The target was the alkaline phosphatase synthesis transcriptional regulatory protein SphR, from bacteria.

Target sequence: MPSSVGPQSPGSALAATGGAGEVVAYTGPGWVAHRDLAVNPEQRVAAIAGQELVLTRTEFDLLATLMESKRRVRSKADLTLVLRGESYVTSYFVGEADKRAIEAHMTNLRRKLGDNPANPRYIETVRGVGYRLTAEHAA

Starting binder sequence: QEEEDERKLEEALEMLEKYNKKFQQPPDFGGPGGSSEKLRKKYKKDPKEADRLAEEVDELLERIQRRRRQ

All structures and binding effects described here were predicted by computation, and none should be taken as an experimental result.

## Candidate 1

With Q24->D + A54->E + V57->T, the binder was predicted to match the starting design, which remained the working design. In the binder's second helix, A54 had only grazed the target's H105 and N108. Glutamate hydrogen-bonded to both and to T56, but also approached the target's E59, where repulsion may have cancelled the gain. D24 lost a faint contact with the target's T107, T57 stayed marginal, and the binder shifted in its site.

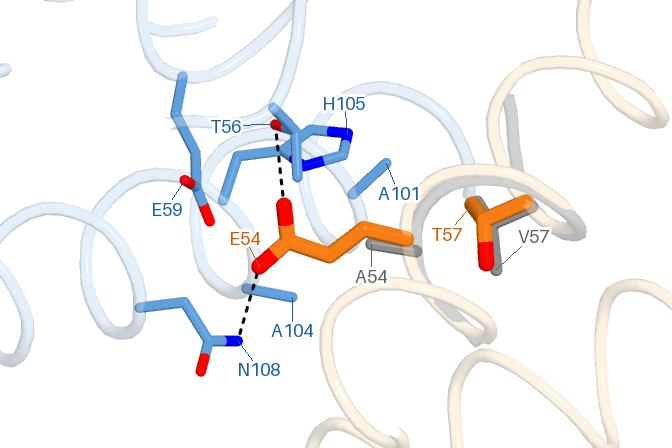
A54->E and V57->T near the target's T56, E59, H105 and N108, with old side chains in gray, new ones in orange and target residues in blue. The close-ups each come from a single predicted structure, whose polar contacts are dashed; a bond that most other predictions lack is treated as absent in the text.

## Candidate 2

The L13->M + E14->K + D51->M mutant was expected to bind far less tightly than the working design, and could not be placed reliably on the target. In the first helix, L13 had rested against the target's A97, R100 and A101, while D51 in the second had formed a salt bridge with the target's K112. Methionine could not supply that charge, and K14 may have repelled the target's R100, but the three effects could not be separated.

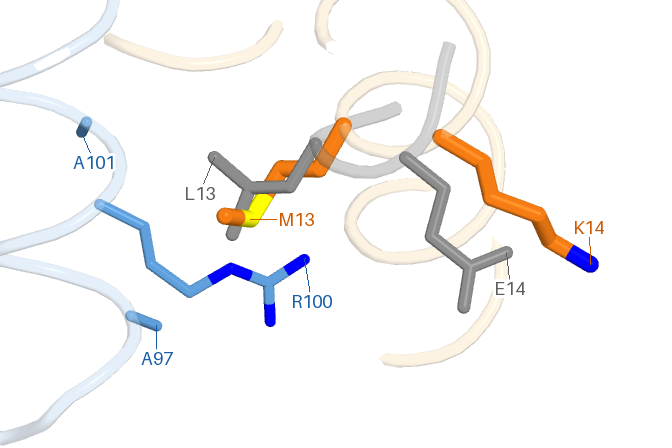
L13->M and E14->K near the target's A97, R100 and A101, with the variant overlaid on the earlier design's pose.

## Candidate 3

Modelling indicated that E14->M + F23->L + P47->E strengthened the interface, so this became the working design. P47 in the second helix had scarcely reached the target's R111, whereas glutamate formed a salt bridge with it, a plausible source of the gain. L23 lay against the same arginine, as phenylalanine had, and position 14 stayed peripheral. Elsewhere, the binder's Q65 met the target's Y92, and its R69 lost a salt bridge to the target's E86.

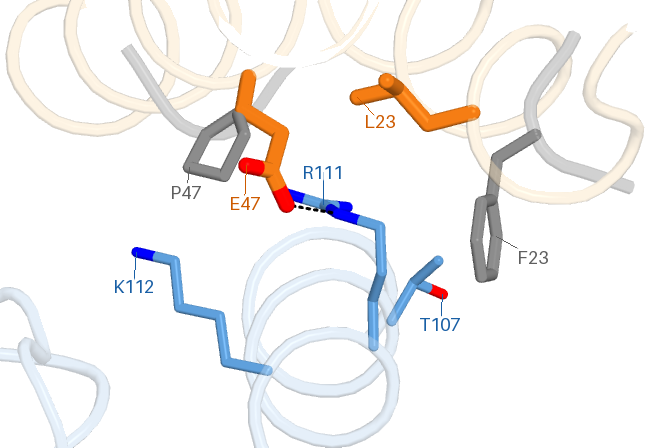
F23->L and P47->E beside the target's T107, R111 and K112.

## Candidate 4

The prediction for D58->L + L61->F + Q65->E was much weaker binding, with no dependable placement of the binder. All three swaps lay along the second helix. D58 had hydrogen-bonded to the target's T58 and H105, which a leucine side chain cannot do. L61 had fitted against the target's A97 and D98, where a ring may have been too bulky, and E65 added negative charge where glutamine had touched the target's Y92.

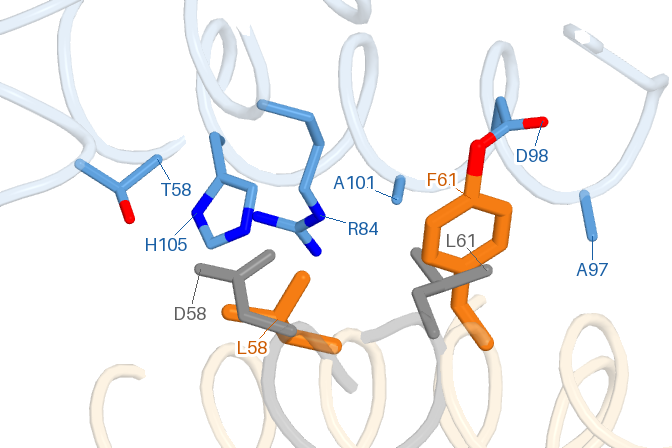
D58->L and L61->F near the target's T58, A97, D98 and H105.

## Candidate 5

Predicted affinity for L13->Y + L16->V + L61->F fell sharply, and the binder's position became uncertain. These leucines had together covered the target's A97, A101 and A104. Alanines offer a shallow nonpolar surface that a partner must approach closely, so two larger rings and a shorter valine could well have spoiled the fit.

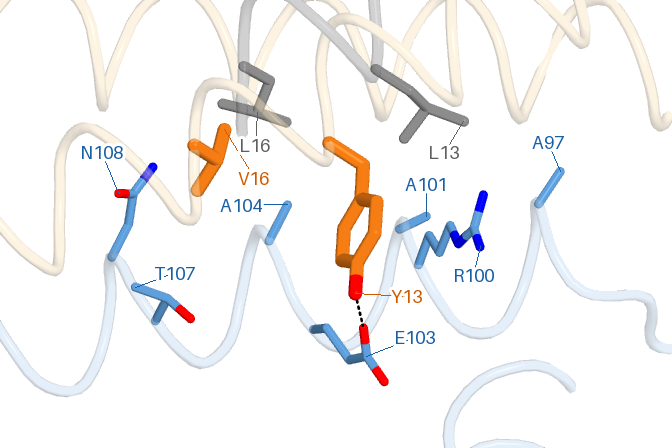
L13->Y and L16->V facing the target's A97, R100, A101 and A104.

## Candidate 6

Adopting N20->K + L61->P + E62->S would have left a far poorer predicted binder, and no trustworthy complex emerged. N20 in the first helix had hydrogen-bonded to the backbone of the target's A104 and leaned on T107. Lysine was longer and brought positive charge near the target's R111, while proline at 61 probably distorted the second helix. The binder's E62 had only brushed the target's R84.

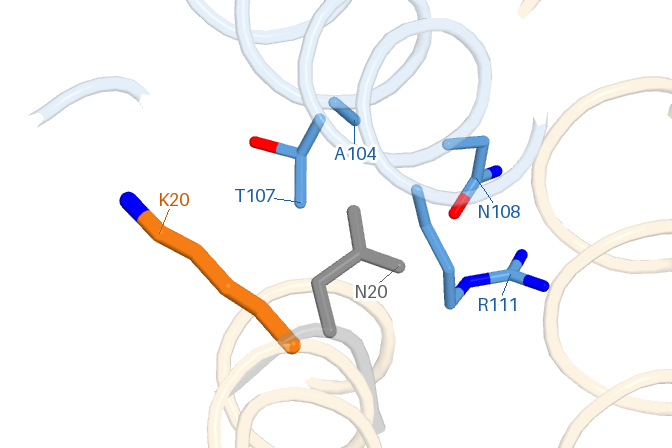
N20->K near the target's A104, T107, N108 and R111.

## Candidate 7

The E10->R + L13->A + E47->D mutant was expected to hold the target much more loosely than the working design. R10 turned a salt bridge with the target's R100 into a meeting of like charges, and the binder's E17 lost its bridge to R100 too. A13 still touched that arginine but no longer reached the target's A97 or A101. D47 kept its bridge to the target's R111, so the damage probably centred on the first helix. Scattered new contacts did not make up for it.

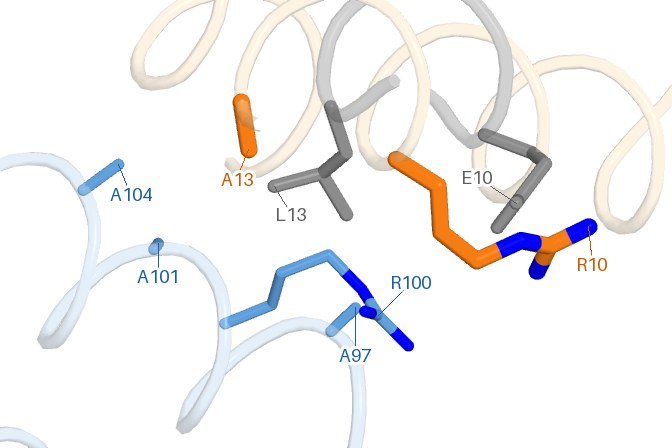
E10->R and L13->A beside the target's A97, R100 and A101.

## Candidate 8

In the model, E17->P + L23->M + L61->V severely weakened the interface, leaving no credible binding arrangement. Proline removed E17's salt bridge to the target's R100 and probably disturbed the first helix. Valine is shorter than leucine and less suited to helices, so it may have fitted poorly against the target's A97 and D98. M23, replacing a contact with the target's R111, looked the mildest change.

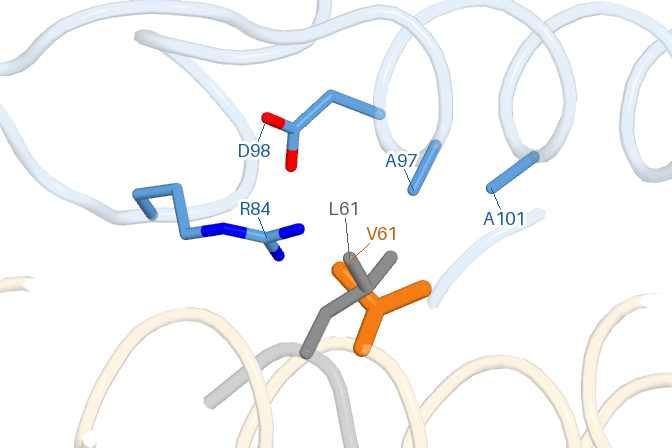
L61->V near the target's R84, A97, D98 and A101.

## Candidate 9

The forecast for M14->L + D51->S + R69->D was weaker binding. D51 had touched the target's T56 and paired with K112, despite lying near the negative E59. Serine kept only a glancing contact with K112. Since position 14 stayed marginal and position 69 had no lasting contact before or after, the lost bridge was the likeliest cause, and a new one between the binder's E62 and the target's R57 did not compensate.

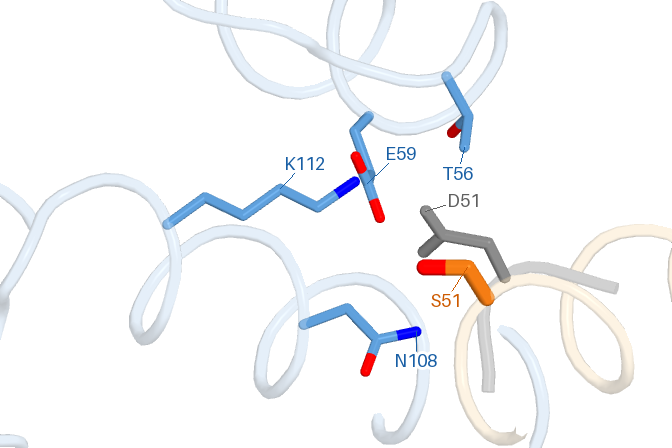
D51->S near the target's T56, E59, N108 and K112.

## Candidate 10

Predicted affinity went down for M14->V + E47->D + V57->I, and the contacts did not explain why. D47 retained the salt bridge to the target's R111, while V14 and I57 only skimmed the target's R100 and A101, like their predecessors. The binder's R69 even regained its bridge to the target's E86.

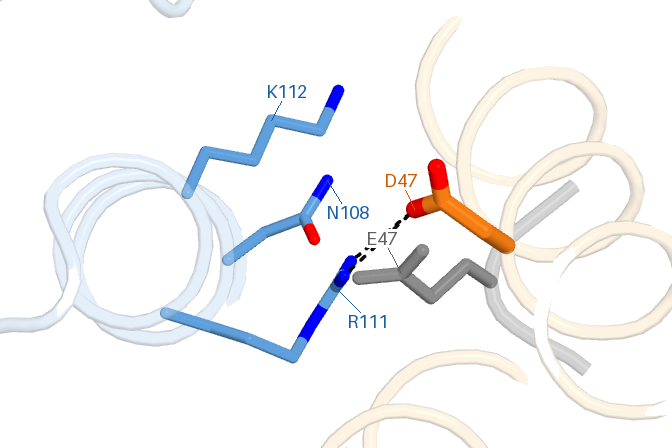
E47->D beside the target's N108, R111 and K112.

## Candidate 11

With Y43->D + E47->N + L61->H, the binder was predicted to fall far behind the working design. D43 gave up a faint contact with the target's R111, and N47 reduced the salt bridge there to a hydrogen bond. H61 touched the target's R84 and hydrogen-bonded to D98, but left A97. Losing both a charge pair and nonpolar packing probably outweighed the new polar contacts.

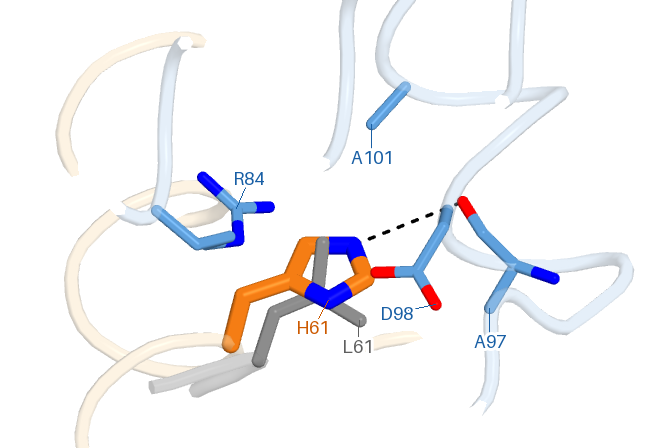
L61->H near the target's R84, A97, D98 and A101.

## Candidate 12

The L16->F + Q25->N + Q65->H mutant was expected to bind more tightly, and it became the working design. In the first helix, L16 had touched only the target's A104, whereas the broader phenylalanine also covered H105 and N108. In the second, H65 exchanged glutamine's contact with the target's Y92 for packing against R84 and a hydrogen bond to E86. Either swap could have helped, while N25, in the binder's loop, stayed clear of the target.

Elsewhere, the binder's D51 gained a hydrogen bond to the target's N108, R69 paired again with the target's E86, and Q24 slipped off the target's T107.

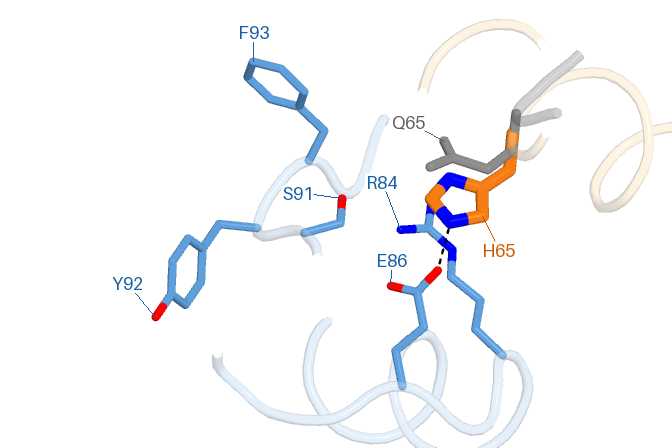
Q65->H beside the target's R84, E86 and Y92.

## Candidate 13

Modelling suggested that K8->E + K44->R + A54->L left the interface about as strong as before, and the swaps were not kept. Positions 8 and 44 made no lasting contact. L54 reached the target's A104, H105 and N108, but the binder's F16 lost H105 and its L13 lost A97 and A101. The larger side chain seemed to trade one set of contacts for another.

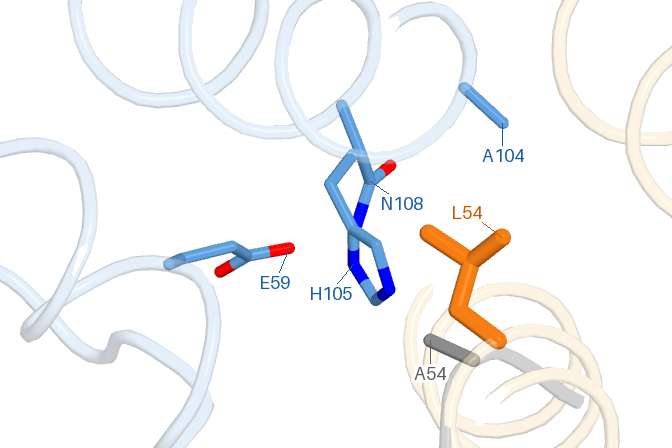
A54->L near the target's E59, A104, H105 and N108.

## Candidate 14

The prediction for L13->E + D51->F + H65->L was a large loss of binding, without a reliable fit to the target. E13 put a charge where leucine had covered the target's A97 and A101. F51 could not reproduce aspartate's bonds to the target's N108 and K112, nor L65 histidine's bond to E86. Each swap plausibly mismatched its surroundings.

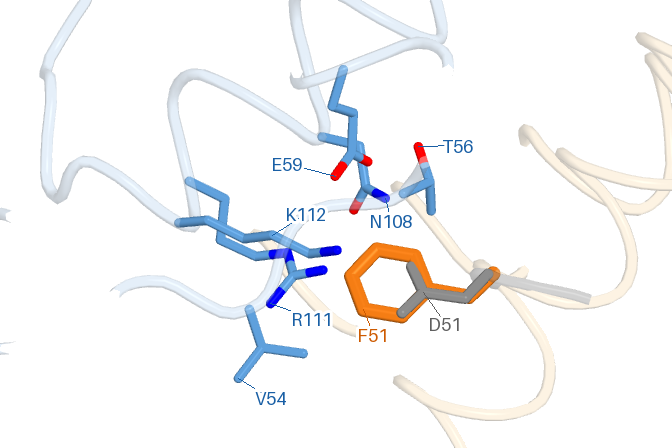
D51->F near the target's T56, E59, N108 and K112, with the variant overlaid on the earlier design's pose.

## Candidate 15

Predicted affinity for E10->D + D58->Y + L61->Y dropped steeply, and no convincing complex was found. D10 kept the charge that had paired with the target's R100, though with less reach. The tyrosines sat about a helical turn apart and may have crowded the surface where D58 had bonded to the target's T58 and H105 and L61 had met A97 and D98.

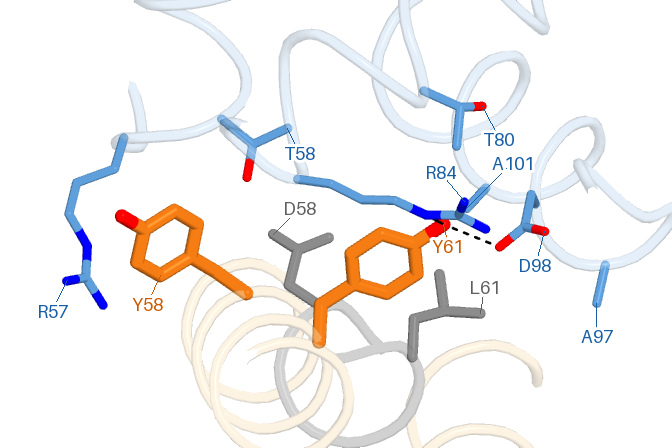
D58->Y and L61->Y near the target's T58, R84, A97 and D98.

## Candidate 16

With E6->L + E37->R + L60->A, the binder was predicted to be about level with the working design, which stayed in place. None of these positions touched the target steadily, before or after. The binder's L61 lost its packing against the target's A97 and D98 at no evident cost, a reason for caution about how much that contact contributed.

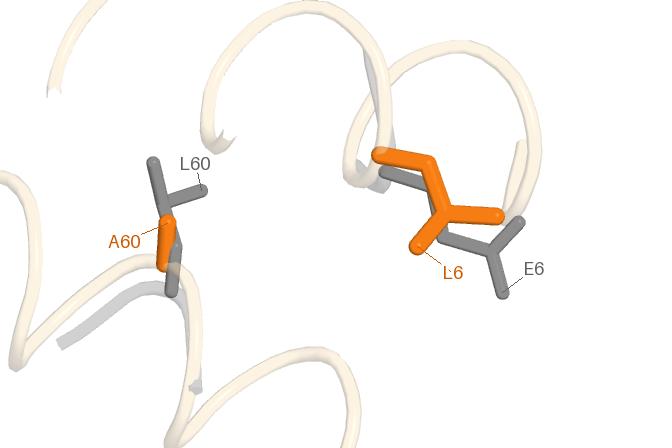
E6->L and L60->A, with no target residue close enough to be drawn.

## Candidate 17

The M14->D + S35->E + K41->R mutant was expected to bind much as the working design did, and was not adopted. D14 turned a glancing contact with the target's R100 into a salt bridge, while positions 35 and 41 stayed out of contact. The binder's E10 and E17 had already been paired with that arginine, so another acid probably had little to add.

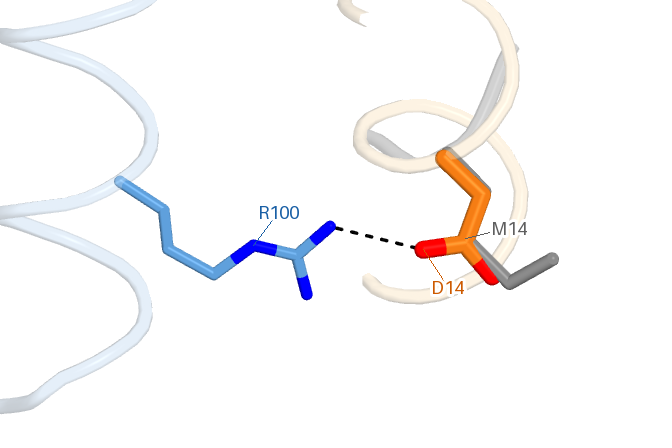
M14->D beside the target's R100.

## The final design

Candidate 12 was the best design overall, with a confidently modelled interface and stronger predicted binding than the start. It carried E14->M + F23->L + P47->E from candidate 3, together with L16->F + Q25->N + Q65->H.

Final binder sequence: QEEEDERKLEEALMMFEKYNKKLQNPPDFGGPGGSSEKLRKKYKKDEKEADRLAEEVDELLERIHRRRRQ

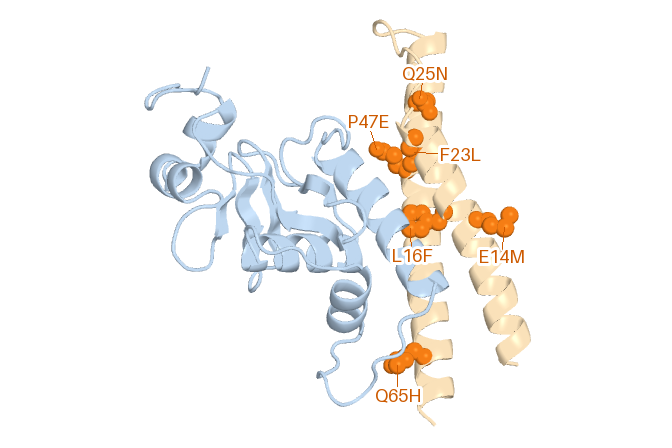
The whole final complex, with the target in pale blue, the binder in pale orange and side chains that differ from the start as orange spheres.

## What the target wanted

Because swaps always came in groups, each preference was an inference. The predictions favored a nonpolar centre, with the binder's L13 and L61 over the target's A97–A101 stretch and F16 across A104, H105 and N108. Every candidate that replaced L13 or L61 fared far worse, although some of their contacts could lapse harmlessly while the leucines remained.

Around that centre, the predictions favored acids facing the target's positive charges: the binder's E10 and E17 at R100, E47 at R111, and D51 at K112. Both candidates with aspartate at 47 did worse despite keeping the bridge. Compact polar side chains suited position 20, against the target's A104 backbone, and position 58, against T58 and H105. The binder's L23 lay on the target's R111, while H65 and R69 engaged the target's E86.

The predictions argued against positive charge facing the target's arginines, removal of the acids at 47 and 51, prolines in the middle of the binder's helices, and aromatic rings at 13, 51, 58 or 61. Extra contacts from binder positions 14 and 54 brought no predicted gain.